# Shaping a nanobody against a Barstar family protein

A histidine sits in a short loop between helices of a Barstar family protein from Alphaproteobacteria. Its ring can both pack against aromatic side chains and form hydrogen bonds, and it lies within the surface this nanobody is modelled to cover.

Target sequence: MATEYILDGTRITSLETFYDEISRVVIPGHQWGRNLDALNDILRGGFGTPDEGFTIRWTHSAASKEKLSYSETARQLEARLERCHPSNRENVLQKLADARAHVGPTVFDWLDEIISDHGPNGIQRVSNVRLLLE

Starting nanobody: QVQLQESGGGLVQPGGSLRLSCAASGFTLSRYAMYWVRQAPEKGLEWVSTILDNNGKTYYADSVKGRFTVSRDNAKNTLYLQMNSLKPEDAAQYYCAKESLEVSWEDLAYRGQGTQVTVSS

Predicted starting complex, target first:
């Protein structure tokens, strides 16, 4: 098995541009939900990705990590406040405050965790997805 | 696939009790805020309860407060809804749902097939 998708980290400066690169590189020609829940479907073999597994090689990942850090995280959490049920709002506000203070996980960490859940140590390891950060 | 499997519904008399279960696979349930929602015929989704991912705080709609209790068992990756003192107004299809990062809670990105609760004499 040798299917490998190369994500150029210099092209990934926001969560939306990450979705653009998934569209361009991993599932060309497919339309998808462009959200983190739908990303899991792609990683499980949806939209034409190999059921037997594949590798994501994220080149220049340090550049992506810098752009997907606390400022981008705060931006995403601000948008989540508009979408969450009121009973979850205080929880999201705390996460936003943490991001503004440069503590806690970032958007890069969210993506790393989601993809890694499909790898050898993840809860969804049957997907057999390898993530290489370079 | 991420799956949420609801069970425990059924027919009960007014004043009765049921315990609903929601078995999660494909994700760690405690990493997300989780909801119970319900839908009666010809009505939209109604929020019932929330349990938060961080400290496990719980919240309830006014219509069920004091009668329903949400909980989770992290070892079993399962969410529960204990429903006591059931009323005819509680009859609905019940769903558990995972919070969504980018999609409104009304559109619920992940929910199960639901379990039917019927309350009749």
């Amino acid at each position: 098995m040798a299917t490998e998708y190369i994500l150029d980290g210099t092209r990934i400066t926001s969560l939306e541009t990450f979705y653009d690169e998934i569209s361009r590189v991993v599932i060309p020609g497919h339309q998808w939900g462009r959200n983190l829940d739908a990303l899991n479907d792609i990683l499980r073999g949806g939209f034409g990705t190999p059921d037997e597994g594949f590798t994501i090689r994220w080149t220049h990942s340090a550049a992506s990590k810098e752009k997907l850090s606390y400022s981008e995280t705060a931006r995403q959490l601000e948008a989540r406040l508009e979408r969450c049920h009121p009973s979850n709002r205080e929880n999201v506000l705390q996460k936003l405050a943490d991001a503004r203070a440069h503590v806690g996980p970032t958007v890069f960490d969210w993506l790393d965790e989601i993809i890694s859940d499909h790898g050898p140590n993840g809860i969804q390891r049957v997907s057999n997805v390898r993530l290489l950060l370079e | 696939q991420v799956q949420l499997q609801e069970s425990g519904g059924g027919l009960v008399q007014p004043g009765g009790s049921l315990r609903l279960s929601c078995a999660a696979s494909g994700f760690t349930l405690s990493r997300y805020a989780m909801y119970w929602v319900r839908q009666a015929p010809e009505k939209g989704l109604e929020w019932v309860s929330t349990i938060l991912d961080n400290n496990g705080k719980t919240y309830y709609a006014d219509s069920v407060k004091g009668r329903f209790t949400v909980s989770r068992d992290n070892a079993k990756n399962t969410l529960y809804l204990q429903m006591n003192s059931l009323k005819p107004e509680d009859a609905a299809q019940y769903y558990c749902a995972k919070e969504s990062l980018e999609v409104s809670w009304e559109d619920l990105a992940y929910r199960g097939q639901g379990t039917q609760v019927t309350v009749s004499s």

Every structure here is computed, and each substitution's effect is inferred from a model's assessment of the interface, not measured. Residues are numbered sequentially along each chain, not by an antibody scheme.

At the start, the nanobody's Y35, W47 and W105 surround that histidine, target H85. Of the three binding loops, CDR1 reaches target E113 and D117, CDR2 follows the helix from S87 to K95, and CDR3 meets D37, R80 and R83. Each round modifies the current lead, the best design so far.

## Round 1: position 53

Changing D to E at position 53 gives a predicted gain. Either acid at this CDR2 position hydrogen bonds to target N91 and forms a salt bridge with target K95, while the neighbouring binder N54 loses its bond to N91. The longer side chain may reach more comfortably, but the contacts show no clear cause. E53 is carried forward.

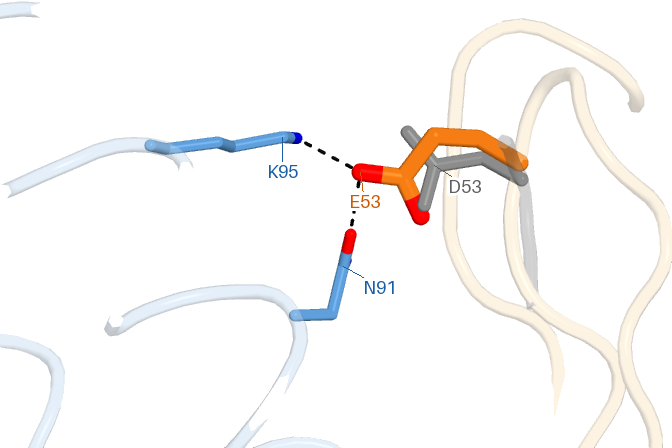
D to E at position 53, with the old side chain in gray, the new one in orange, and target N91 and K95 in blue. Only one of the repeated predictions is pictured each time, with dashes for its possible hydrogen bonds; the text follows the consensus of the predictions, so the two can differ.

## Round 2: positions 33, 52, 53 and 102

Together, A to S at position 33, L to R at 52, E to Q at 53 and E to M at 102 bring a large predicted loss. No reliable complex emerges, so only the old contacts offer clues. Glutamine lacks the charge that pairs with target K95, arginine puts a long cation where leucine rests on N88 and N91, and methionine cannot replace the glutamate's hydrogen bonds to target Y19 and the L36 backbone.

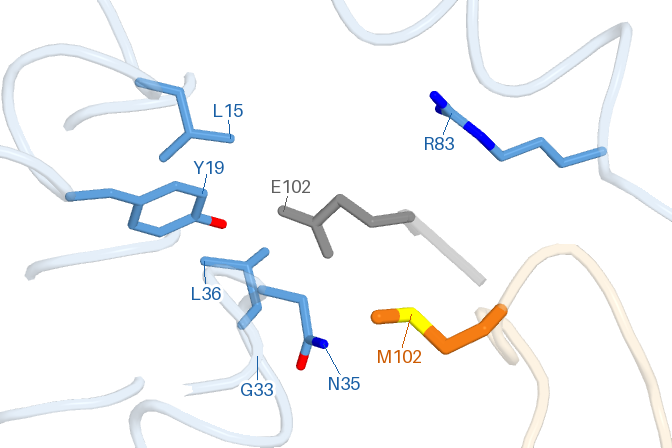
E to M at position 102, overlaid on the earlier pose, near target Y19, N35, L36 and R83.

## Round 3: positions 53, 100, 101 and 105

The combination of E to D at position 53, S to N at 100, L to E at 101 and W to F at 105 is predicted to diminish binding. In CDR3, L101 nestles against target L36, R80 and W110. Glutamate pairs with R80 but gives up the hydrophobic neighbours and approaches the like charge of target D37. Binder F105 keeps target H85 but loses C84. Since round 1 is also undone, the cost could have several sources.

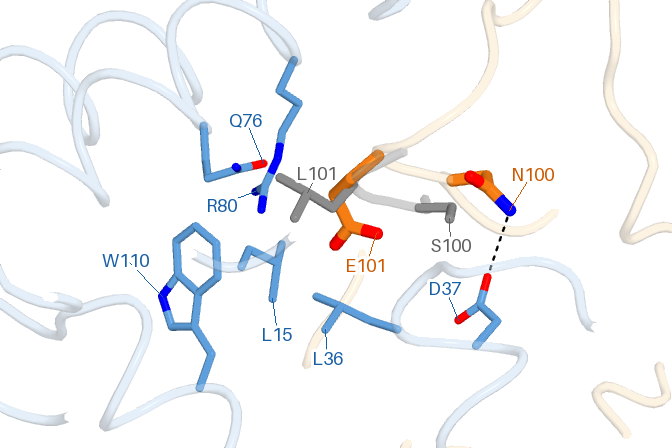
L to E at position 101 and S to N at 100, with target L36, D37, R80 and W110.

## Round 4: positions 31, 35, 52 and 101

Substituting R to Y at position 31, Y to R at 35, and L to F at both 52 and 101 produces a large predicted loss. The nanobody can no longer be placed with confidence. Removing R31's salt bridges to target E113 and D117 may contribute, as may taking Y35's ring from target H85 or crowding the leucine sites.

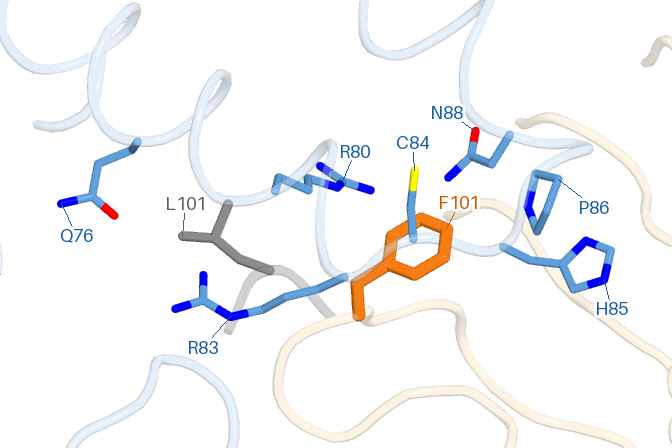
L to F at position 101, overlaid on the earlier pose, near target R80, C84 and N88.

## Round 5: position 27

With F to I at position 27, predicted binding is essentially unchanged. Both side chains only graze target I123, suggesting that the interface has little use for this CDR1 ring. The current lead keeps F27.

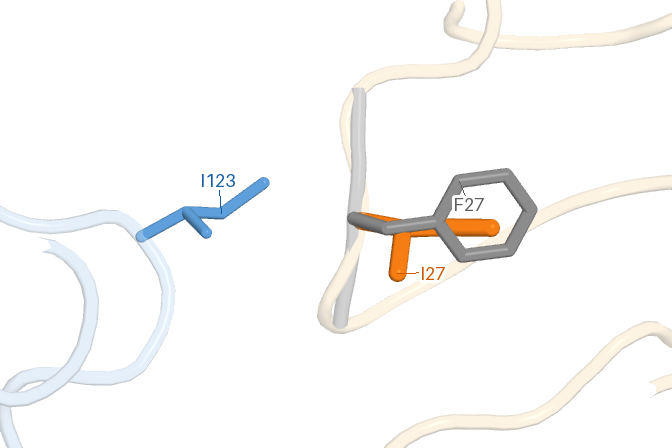
F to I at position 27, beside target I123.

## Round 6: positions 52 and 99

Pairing L to N at position 52 with E to S at 99 is predicted to diminish binding sharply. Binder N52 still lies against target N91 and adds a hydrogen bond to N88. The short serine, however, loses E99's salt bridge to target R80 and its hydrogen bond to N88. New links from binder K57 and Y59 to target E90 apparently do not compensate.

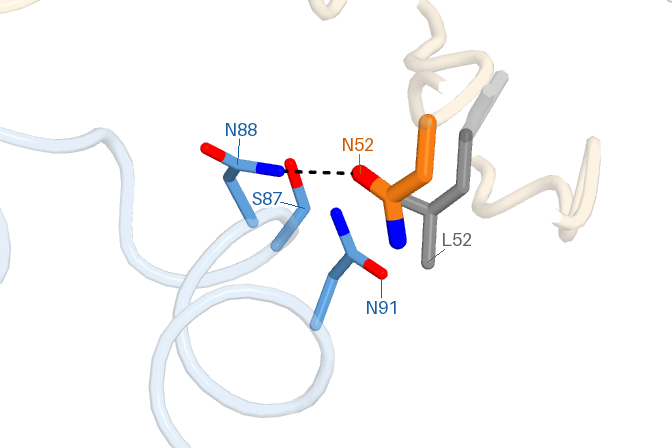
L to N at position 52, with target S87, N88 and N91.

## Round 7: positions 101 and 104

Making L to D at position 101 and S to D at 104 yields a predicted loss. D101 forms a salt bridge with target R80, but binder E99 loses its own, and packing against target W110 disappears. The new acid may simply compete for an arginine that already has a partner. Position 104 only skims the target either way.

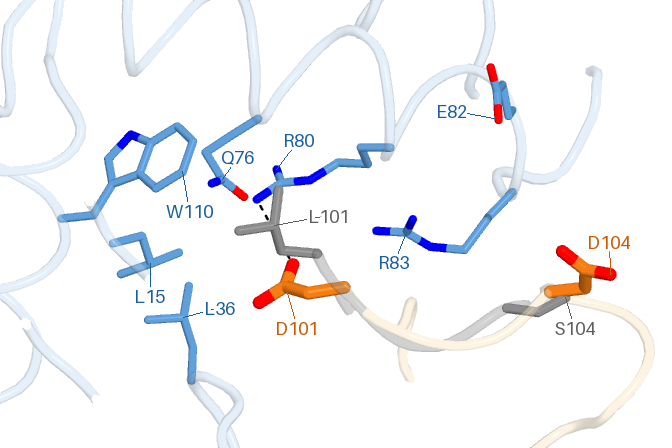
L to D at position 101 and S to D at 104, near target L36, R80, R83 and W110.

## Round 8: positions 27, 31, 101 and 104

Together, F to I at position 27, R to L at 31, L to Y at 101 and S to D at 104 are predicted to boost binding. Y101 lies against target R80, C84 and V92 and hydrogen bonds to N88, so a ring with a polar tip seems to suit this mixed surface.

In CDR1, L31 still touches target E113 without the arginine's salt bridges, while binder T28 now engages target D117 and I123. I27 and D104 make little contact. Tyrosine is a tempting explanation, but its effect is not isolated. All four substitutions enter the current lead.

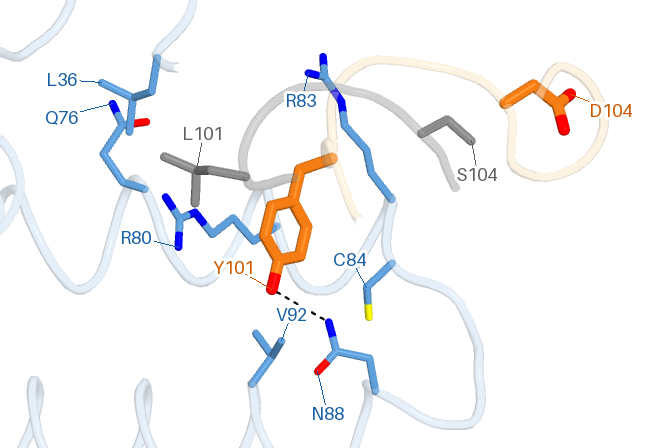
L to Y at position 101 and S to D at 104, with target R80, R83, C84, N88 and V92.

## Round 9: positions 102 and 105

Changing E to L at position 102 and W to L at 105 causes a large predicted loss, with no dependable binding geometry. In the current lead, E102 pairs with target R83 and W105 leans on H85. Leucine supplies neither the charge nor the broad ring.

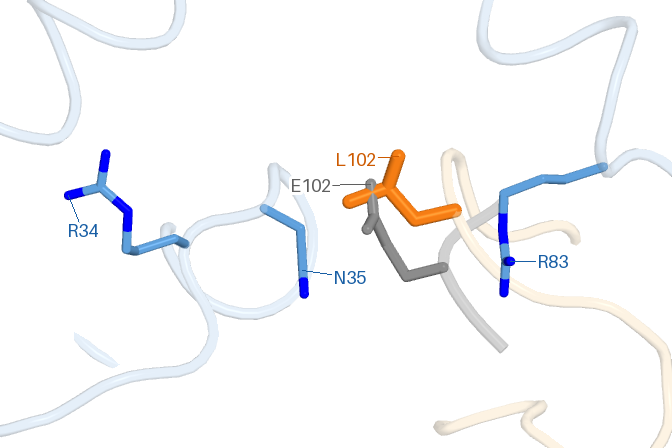
E to L at position 102, near target R34, N35 and R83.

## Round 10: positions 31, 35, 50 and 105

The set of L to N at position 31, Y to L at 35, T to Q at 50 and W to L at 105 is predicted to diminish binding greatly. Two of the rings around target H85 are gone, along with the threonine that hydrogen bonds to S87 and the leucine against E113. The resulting complex is too uncertain to show which matters most.

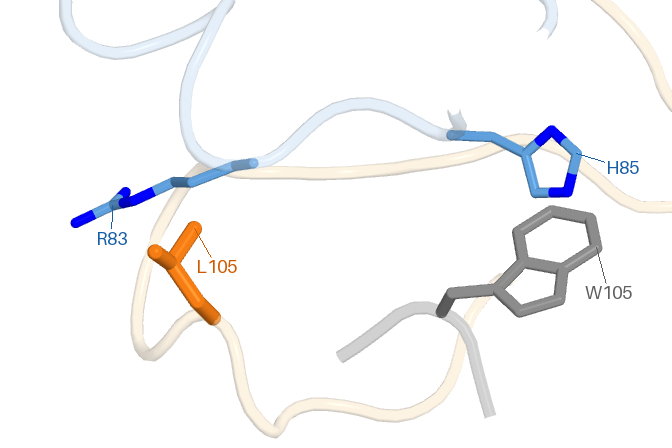
W to L at position 105, overlaid on the earlier pose, beside target R83 and H85.

## Round 11: positions 31 and 99

For L to R at position 31 with E to Y at 99, the predicted loss is large and the nanobody's placement unresolved. E99 touches target C84 and hydrogen bonds to N88 and the H85 backbone, an arrangement a bulky ring probably disrupts. Earlier leads accommodate R31, which points tentatively to position 99.

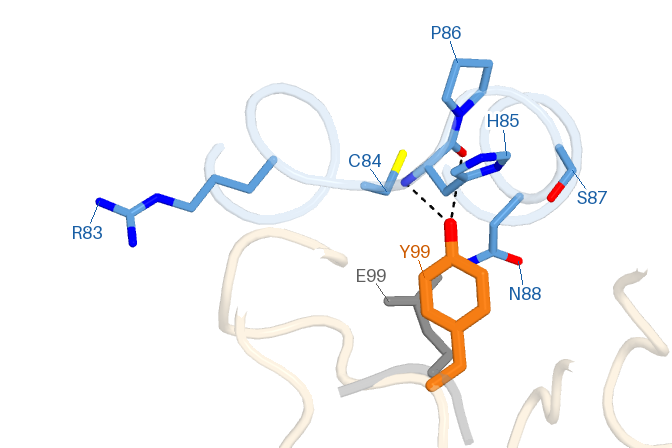
E to Y at position 99, with target C84, H85 and N88.

## Round 12: position 52

On its own, L to G at position 52 gives a predicted loss. Glycine has no side chain to cover target N88 and N91, and the nanobody shifts: its W47 loses packing with target H85, its T50 with S87, and its Y101 with C84. Other contacts form, but leucine appears to brace the wider interface.

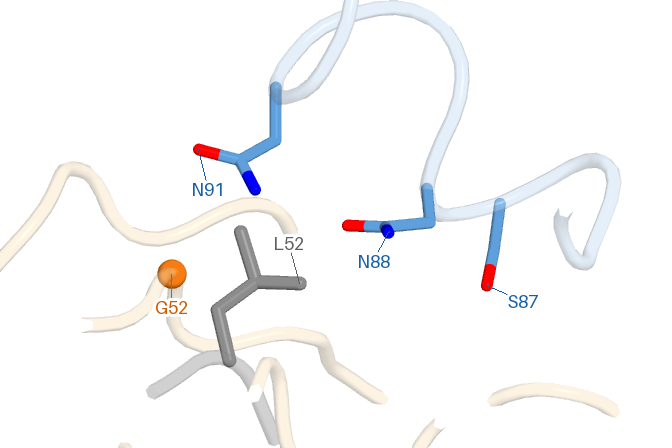
L to G at position 52, beside target S87, N88 and N91.

## Round 13: position 105

A single substitution, W to Y at position 105, is predicted to diminish binding severely, leaving no trustworthy complex. Tryptophan's larger ring system may cover target H85 in a way tyrosine cannot. Phenylalanine retains that contact in round 3, though in a different and also losing design, so ring size is probably only part of the story.

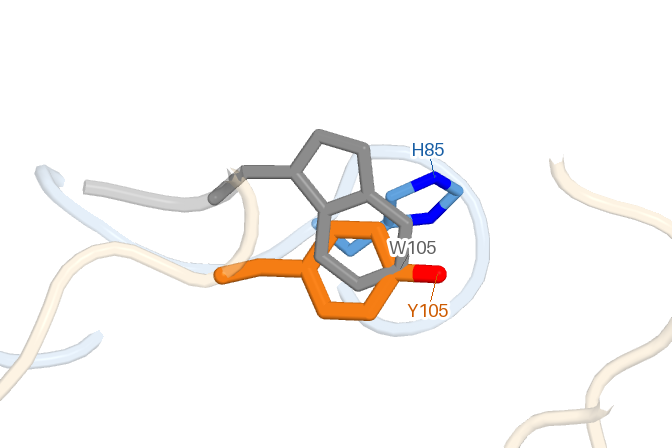
W to Y at position 105, next to target H85.

## Round 14: positions 30 and 33

Combining S to R at position 30 with A to P at 33 brings a predicted gain. Where serine has no lasting partner, R30 forms a salt bridge with target E113, restoring a charge pairing that CDR1 gave up in round 8. P33 fits against target N88, which alanine hardly reaches. Either could be responsible, and both join the current lead.

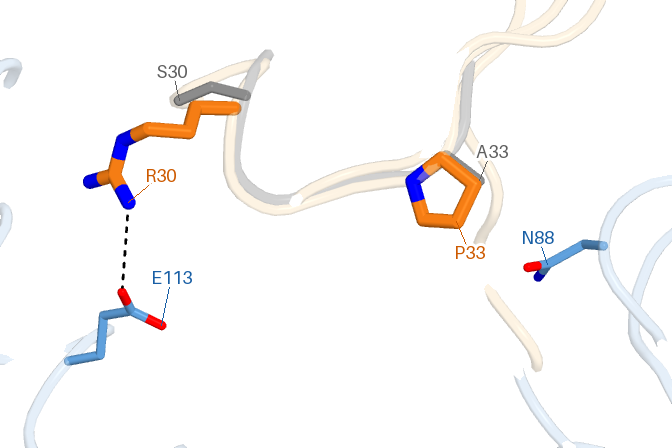
A to P at position 33 and S to R at 30, with target N88 and E113.

## Round 15: positions 33, 59, 98 and 104

Introducing P to H at position 33, Y to Q at 59, K to L at 98 and D to S at 104 leads to a large predicted loss. No convincing arrangement is found. The variant removes the charges that link binder K98 to target D37 and, in the current lead, binder D104 to target R83. Histidine may also crowd target N88, while Y59 has little contact to lose.

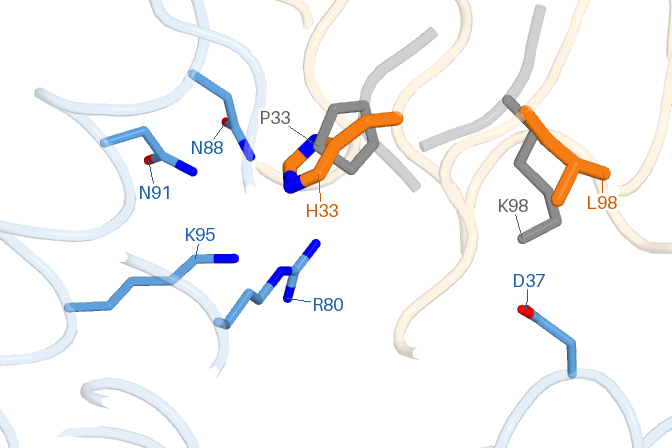
P to H at position 33 and K to L at 98, near target D37, R80 and N88.

## What this target wants from a binder

The best design is the round 14 lead, a large predicted gain over the start. It carries I27, R30, L31, P33, E53, Y101 and D104.

Final nanobody: QVQLQESGGGLVQPGGSLRLSCAASGITLRLYPMYWVRQAPEKGLEWVSTILENNGKTYYADSVKGRFTVSRDNAKNTLYLQMNSLKPEDAAQYYCAKESYEVDWEDLAYRGQGTQVTVSS

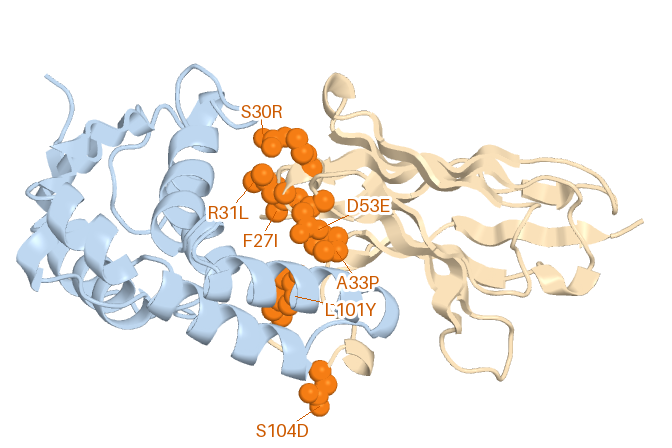
The final complex, with the target in pale blue, the nanobody in pale orange and side chains that differ from the start as orange spheres.

The predictions favor an aromatic cradle for target H85, built from binder Y35, W47 and W105. Along the adjoining helix, they favor leucine at 52 against target N91 and glutamate at 53 reaching K95. W105, L52 and E53 have the firmest support, since each is tested by a single substitution.

Grouped substitutions suggest the rest: tyrosine at 101 among target R80, C84 and V92, glutamate at 99 and compact proline at 33 beside N88, and threonine at 50 bonding to S87. Complementary charges complete the site, with binder R30 facing target E113, K98 facing D37, and an acid at 102 or 104 facing R83.

The predictions argue against shrinking the rings around target H85, stripping the side chain from binder position 52, placing an acid at 101 or replacing the glutamate at 99.